The target was NusB, a bacterial transcription antitermination protein, from a Rhodospirillaceae bacterium. Its binding site spanned several helices and nearby loops, and mixed nonpolar side chains with polar and charged ones. The starting design was a 65-residue minibinder with two helices.

Target sequence: MTNNRRQRQLARLAAVQALFQLEANGQTAASVIHEFKEFRLNQATREQEVTSVDRALFSQIVASVDREIRELDTKIEGVLVGGWTILRLDPTSRALLRAACFELKGSSVPARVIIKEYVDIAGGFGGKEETAFVNAALDTLARKIRQEEMSKRAEEGG

Starting design: MLTIEEYERIKKRLEENLKIVEEVLKIKEGDDDPEEIVLLKMQIELLKVFIEGYEKKIEELKKAQ

Predicted complex (target, then binder):
Amino acid sequence: MTNNRRQRQLARLAAVQALFQLEANGQTAASVIHEFKEFRLNQATREQEVTSVDRALFSQIVASVDREIRELDTKIEGVLVGGWTILRLDPTSRALLRAACFELKGSSVPARVIIKEYVDIAGGFGGKEETAFVNAALDTLARKIRQEEMSKRAEEGG
Amino acid sequence: MLTIEEYERIKKRLEENLKIVEEVLKIKEGDDDPEEIVLLKMQIELLKVFIEGYEKKIEELKKAQ
């Protein structure tokens, strides 16, 4: 299967990596996006004759998170226990939640799909407890950001 | 703020996960599923970047002690 789902999965994975690098290295979003599009994304796909990473989705996530970071961080902090600021999260979870929160806010993709895709990414680098935390945080974010969608799903089958 | 110990614990888990994904890649390269291979290679790159970032942060915190 070479279709759009895989291309979007790869885009999300790359975006989480780019957001981590942006924060860790102090790069601009434009610089990180350029680096990825010119080097990292080409290198990952060319050797296997896979058509592409969804470059539009990648760029949208990284640029939009950077532009809207204050709003996204406020939403994420609203679901953290005990009034934690986002800076108390480990950097990998922070990058992931920022990307997922943007998609919940700004995408037409169903919330359940967004949650599953980002929980899968968390499972690739986190332990059982971190993955459960990400799942709970994203579920709460989705219920707040996508109230109508989440209410309808509860009525139709829980 | 995470402590040095918490950063080191997370880095160790990332290293263990990297080793696992590298082993899975070795197995899957024989199966000729190019999209899965790209996904695994990108996961490996992400883990390496995370580990490097945690190493840098741990070193910074130790120097501040």
């Amino acid at each position: 299967m070479t279709n759009n789902r895989r291309q979007r999965q790869l885009a999300r994975l790359a975006a989480v990596q780019a957001l981590f690098q942006l924060e860790a290295n102090g790069q601009t979003a434009a610089s990180v996006i350029h680096e990825f599009k010119e080097f990292r994304l080409n290198q990952a796909t060319r050797e296997q004759e896979v058509t592409s990473v969804d470059r539009a989705l990648f760029s949208q996530i990284v640029a939009s998170v950077d532009r809207e970071i204050r709003e996204l961080d406020t939403k994420i902090e609203g679901v953290l226990v005990g009034g934690w600021t986002i800076l108390r999260l480990d950097p990998t979870s922070r990058a992931l939640l920022r990307a997922a929160c943007f998609e919940l806010k700004g995408s037409s993709v169903p919330a359940r799909v967004i949650i599953k895709e980002y929980v899968d990414i968390a499972g690739g680098f986190g332990g059982k407890e971190e993955t459960a935390f990400v799942n709970a945080a994203l579920d709460t974010l989705a219920r707040k950001i996508r109230q109508e969608e989440m209410s309808k799903r509860a009525e139709e089958g829980g | 703020m995470l402590t040095i110990e918490e950063y080191e614990r997370i880095k160790k888990r990332l290293e263990e996960n990297l080793k696992i994904v590298e082993e899975v890649l070795k197995i899957k390269e024989g199966d000729d599923d190019p999209e899965e291979i790209v996904l695994l290679k990108m996961q490996i790159e992400l883990l390496k970047v995370f580990i490097e970032g945690y190493e840098k942060k741990i070193e910074e915190l130790k120097k501040a002690q």

All structures and effects on binding described here came from computation, and none was measured in the laboratory. Each candidate was made from, and compared with, the working design, meaning the best one up to that point. Swaps always refer to binder residues.

## Candidate 1: E36I+K41R

E36I+K41R, both in helix 2, was predicted to leave binding about the same, and the working design was retained. Binder E36 had grazed target R6, whereas I36 grazed target L10 and L13. Binder K41 had formed a salt bridge with target E47, but R41 found no lasting partner. The binder also sat differently, which made either swap hard to interpret.

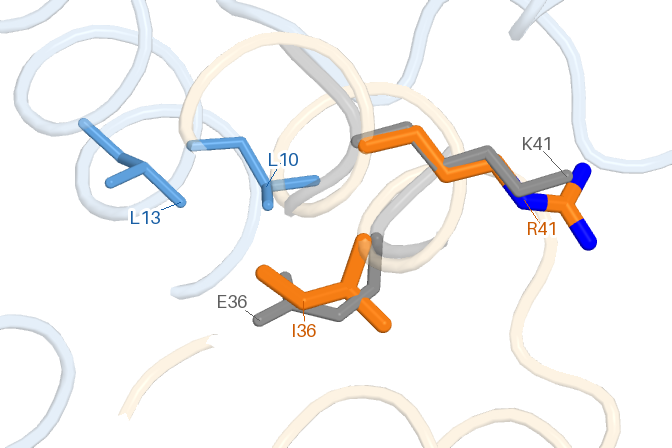
E36I+K41R near target L10 and L13, with the old binder laid onto the new pose (old side chains gray, new ones orange, target residues blue). The close-ups each come from a single predicted structure, whose polar contacts are dashed; the description keeps to bonds found in a majority of the models.

## Candidate 2: L39I

L39I was predicted to weaken binding greatly and was discarded. The leucine, in helix 2, had rested against target L10; isoleucine met target R6 instead. Binder P34 also lost target Q48, and binder V38 lost target A44 and T45. Isoleucine is similarly nonpolar but branches closer to the backbone, so shape probably mattered here.

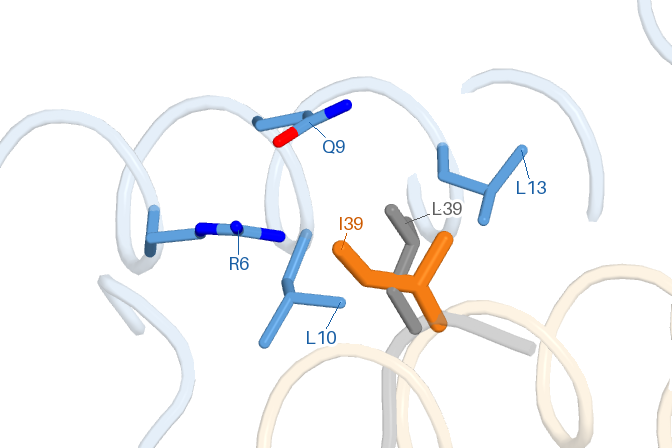
L39I with target R6, Q9, L10 and L13.

## Candidate 3: I10L+Y54F

With I10L+Y54F, the candidate was expected to be a much stronger binder, and it became the working design. In helix 1, binder L10 lay against target D90 as isoleucine had. In helix 2, F54 kept the tyrosine's contacts with target F20, P91 and T92 but gave up the hydrogen bond to T92. This largely nonpolar patch may have preferred a ring without a hydroxyl, although neither swap was tested alone.

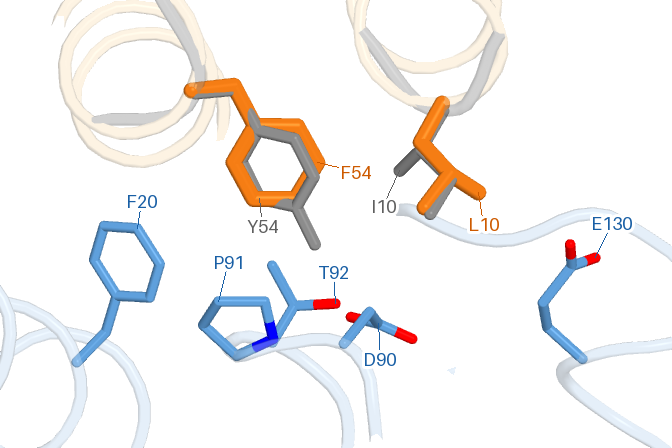
I10L+Y54F with target F20, D90, P91, T92 and E130.

## Candidate 4: L39I+F50Q

A large weakening of binding was predicted for L39I+F50Q, which was dropped. Binder L39 had touched target L10, and binder F50, further along helix 2, had nestled among target F20, T92 and F125. The candidate could not be placed reliably on NusB. L39I had already been unfavorable alone, so the share due to F50Q was unclear.

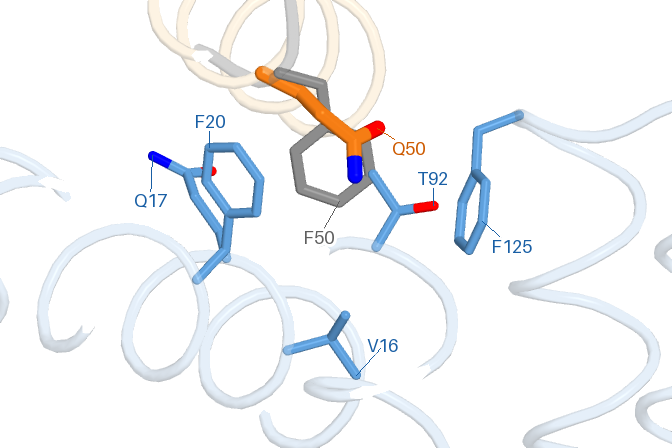
F50Q, laid onto the earlier design's pose, with target V16, Q17, F20, T92 and F125.

## Candidate 5: M42S

M42S was expected to give a far weaker binder and was not kept. From helix 2, methionine had reached target L10, A14, A44 and V53. With serine, no dependable binding arrangement emerged. A short, polar side chain presumably could not fill the nonpolar space between those residues.

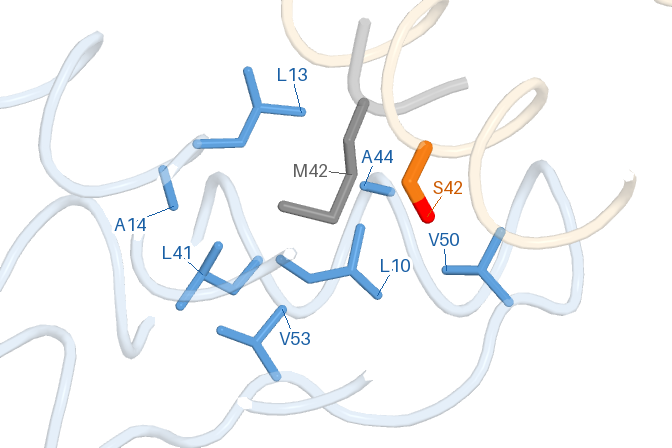
M42S amid target L10, L13, A14, L41, A44, V50 and V53.

## Candidate 6: R13K+N17R

R13K+N17R, in helix 1, was predicted to strengthen binding, and both swaps entered the working design. Binder R13 had touched target G127 and formed a salt bridge with target E130, whereas K13 made no persistent contact. Binder N17 had hydrogen-bonded to the backbone of target F125; R17 bonded to the backbones of target G123 and G124 and leaned on G124. Arginine's reach and multiple donors suit exposed carbonyls and may have outweighed the lost salt bridge, but the two effects were not separated.

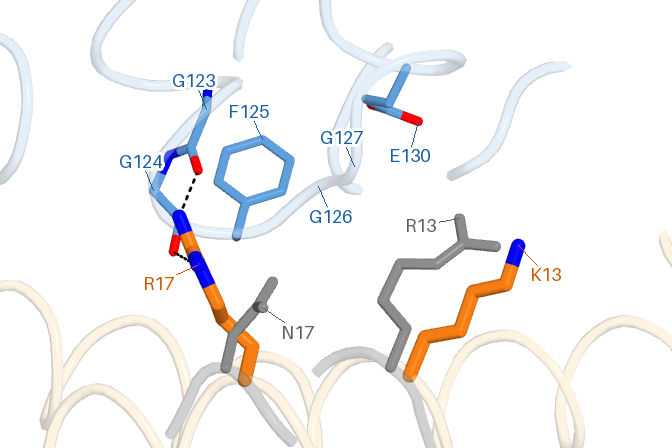
R13K+N17R beside target G123 to G127 and E130.

## Candidate 7: P34E+M42T

P34E+M42T was predicted to weaken binding sharply and was set aside. Binder P34, early in helix 2, had contacted target Q48 and V50, and binder M42 had contacted target L10, A44 and V53. The new complex was too uncertain for contacts to be assigned. Threonine may have been too short and polar, like serine, though losing the proline could also have contributed.

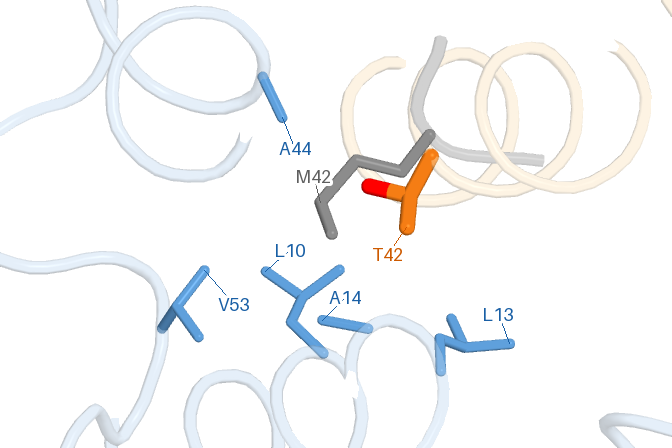
M42T with target L10, L13, A14, A44 and V53.

## Candidate 8: F50N

The F50N candidate was expected to be a much weaker binder and was rejected. It lacked the ring that had lain against target F20, T92 and F125, and it had no well-defined placement. As a single swap, it suggested that a small amide could not replace a large nonpolar group between the two target phenylalanines.

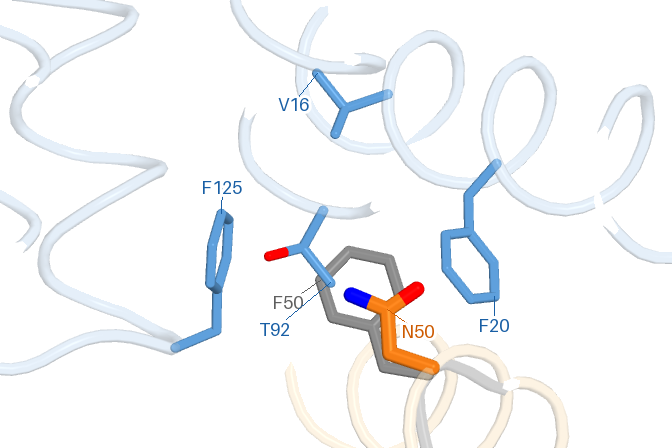
F50N, laid onto the earlier design's pose, with target V16, F20, T92 and F125.

## Candidate 9: K41N+G53W

For K41N+G53W, both in helix 2, the prediction was much weaker binding, so the working design stood. Binder G53 had only skimmed target F20, while W53 pressed against target F20 and A24. However, binder N41 lost the salt bridge to target E47, and binder Y7, P34 and V38 lost target P91, Q48 and A44, respectively. The bulky indole may have disturbed the wider fit, but its effect could not be distinguished from that of the lost charge.

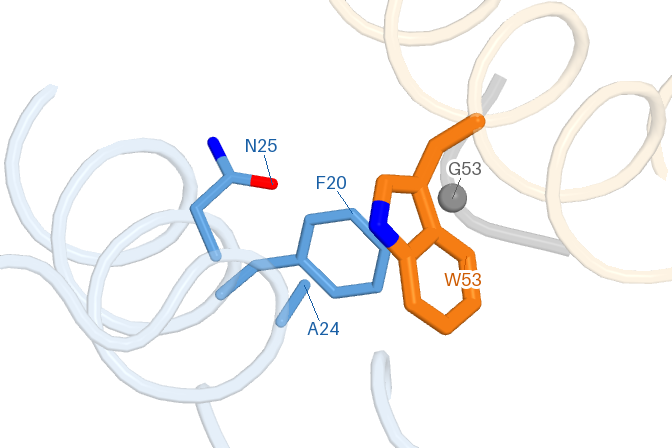
G53W with target F20, A24 and N25.

## Candidate 10: E45Q

E45Q made little difference to predicted binding and was not adopted. The glutamate, in helix 2, had formed a salt bridge with target R40. Glutamine still touched that arginine and also hydrogen-bonded to target Q17. The neutral contacts apparently compensated for the charge pair.

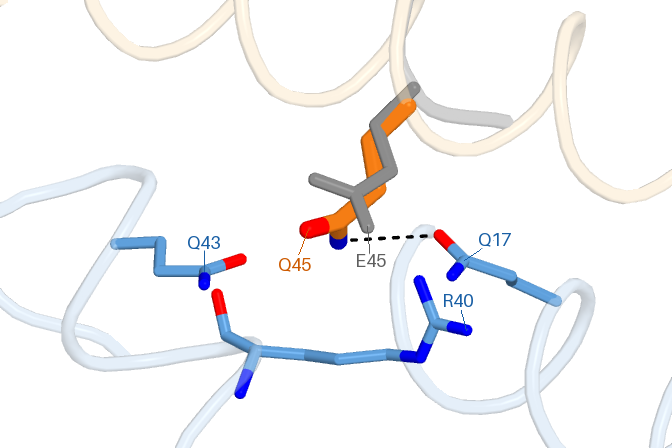
E45Q with target Q17, R40 and Q43.

## Candidate 11: L39P

L39P was predicted to weaken binding severely and went no further. Like isoleucine, proline met target R6 rather than target L10. Binder P34 and I37 both lost target Q48, despite new contacts elsewhere. Proline lacks both leucine's reach and a backbone NH, so it may have strained helix 2 as well as removing a nonpolar contact.

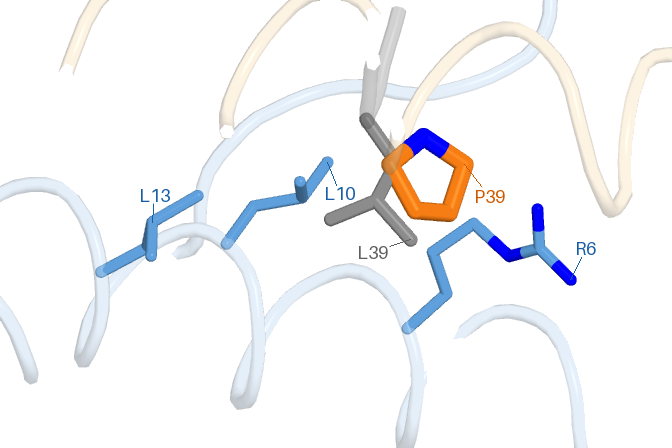
L39P with target R6, L10 and L13.

## Candidate 12: L10Y+V49L

L10Y+V49L was expected to yield a far weaker binder, and neither swap was kept. Binder Y10 retained the contact with target D90 and added target P91. In helix 2, V49 had touched target Q17, F20 and Q21, but L49 touched only Q17. The salt bridge from binder E45 to target R40 also disappeared. Either larger side chain could have crowded the interface.

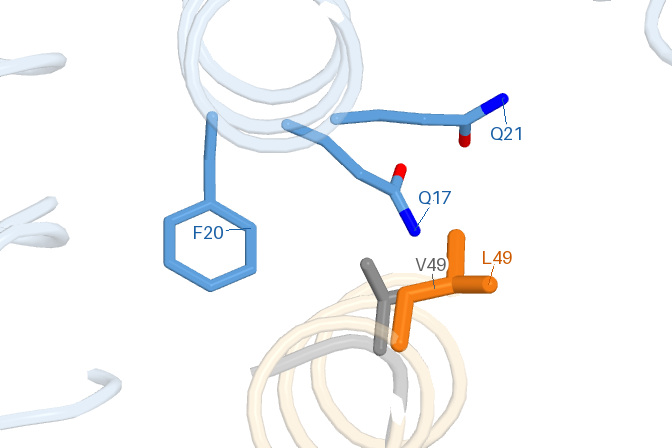
V49L with target Q17, F20 and Q21.

## Candidate 13: R17N+F50Q

Binding was predicted to be much weaker with R17N+F50Q, which was discarded. The swaps removed the arginine that had bonded to target G123 and G124 and the ring that had met target F20, T92 and F125. No trustworthy complex was obtained. This agreed with the other amide swaps at binder position 50, although the return to N17 may have added to the loss.

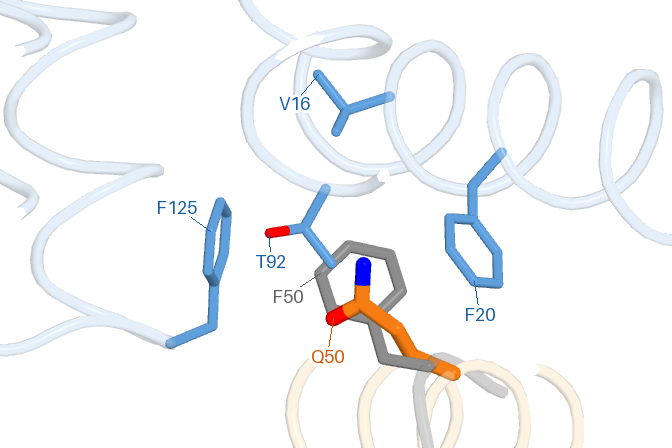
F50Q, laid onto the earlier design's pose, with target V16, F20, T92 and F125.

## Candidate 14: L46P+F50L

L46P+F50L was predicted to weaken binding greatly and was not carried forward. Binder L46 had contacted target L13, Q17 and F125, whereas P46 met target F20 and Q21. Binder L50 kept target F20 but exchanged T92 and F125 for A24. The binder shifted, and both positions left target F125. A proline in the middle of helix 2, the missing ring, or both could have been responsible.

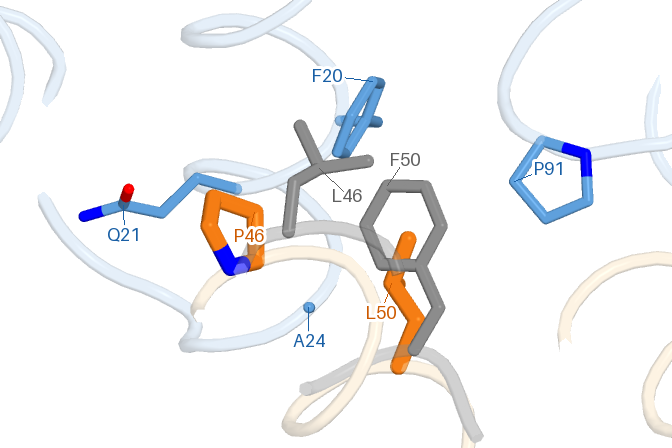
L46P+F50L with target F20, Q21, A24 and P91, the old binder laid onto the new pose.

## Candidate 15: L14E

The L14E candidate was expected to be a weaker binder, leaving the working design unchanged. Both side chains reached from helix 1 to target F125, while elsewhere binder V49 lost target Q21. Although the local contact persisted, a carboxylate was probably a poorer neighbor for the aromatic ring, since shielding a charge from water is costly.

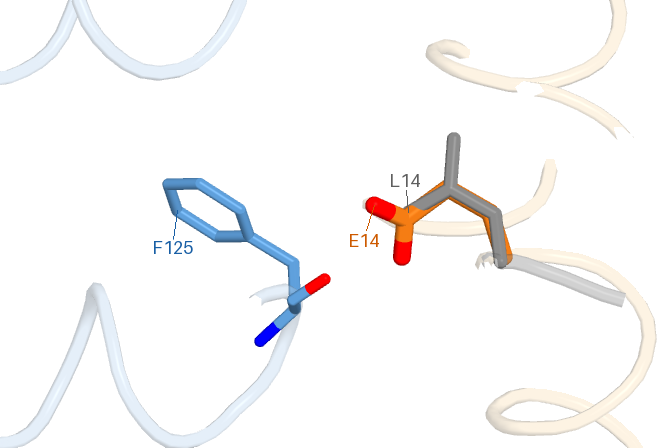
L14E beside target F125.

## Candidate 16: L39D

L39D brought a large predicted weakening of binding and was dropped. Leucine had covered target L10, but with aspartate the binder's placement became uncertain. A short, charged group seemed ill suited to this nonpolar surface, consistent with a need for leucine's shape and character.

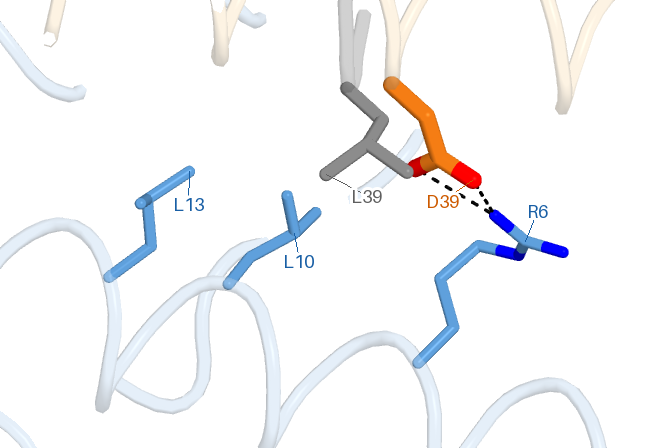
L39D with target R6, L10 and L13.

## Candidate 17: V49T

V49T was predicted to strengthen binding and joined the working design. Valine had touched target Q17, F20 and Q21. Threonine lost F20 but stayed against both glutamines and added a hydrogen bond to target Q17. It is close to valine in size and shape, so it probably supplied a polar partner without crowding the site.

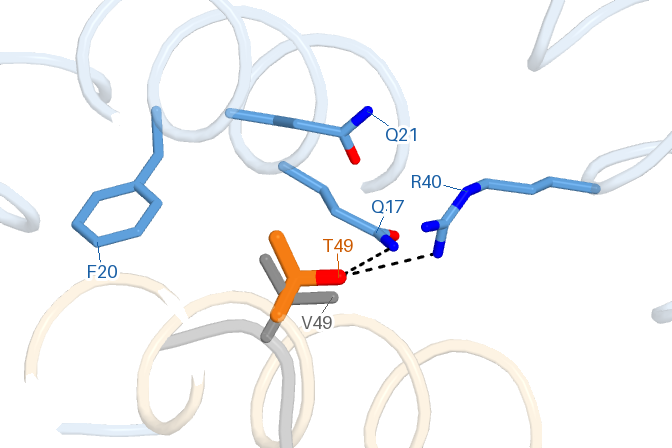
V49T with target Q17, F20, Q21 and R40.

## Final design

The best design overall was candidate 17, which carried I10L+R13K+N17R+V49T+Y54F and was expected to be a much stronger binder than the starting design.

Final sequence: MLTIEEYERLKKKLEERLKIVEEVLKIKEGDDDPEEIVLLKMQIELLKTFIEGFEKKIEELKKAQ

Its interface was modelled with confidence. In this final model, binder R17 lay against target G124 and hydrogen-bonded to the backbone of target G126, so its exact partner in that glycine-rich stretch varied between models.

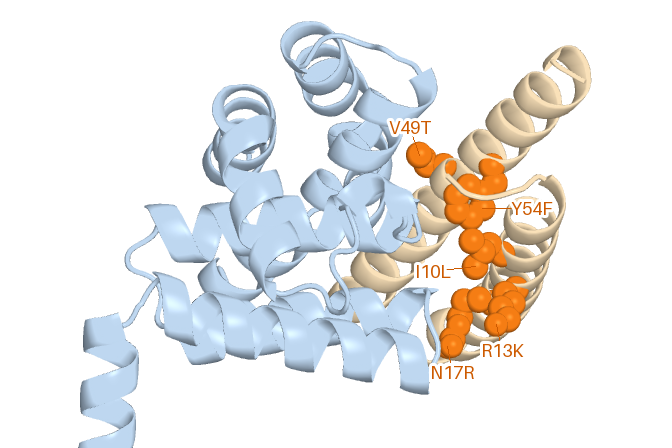
The final complex, with the target pale blue, the binder pale orange and the side chains that differ from the start as orange spheres.

## What the predictions favored

The predictions favored a nonpolar face on binder helix 2: leucine at 39 against target L10, methionine at 42 reaching target L10, A44 and V53, and phenylalanine at 50 between target F20 and F125. Single swaps supported each of these. Binder L46 and F54 extended that face, though both positions were changed only in paired swaps. In helix 1, leucine was preferred to glutamate at 14.

Around this core, the favored polar groups were a compact hydrogen-bonding threonine at binder position 49, facing target Q17, and, together with K13, an arginine at 17 reaching the target backbone. The salt bridges from binder positions 13 and 45 appeared dispensable. The predictions argued against short polar or charged residues at binder positions 39, 42 and 50, altered branching at 39, and prolines within helix 2. Added bulk at binder positions 10, 49 or 53 also accompanied large predicted losses, though always alongside a second swap.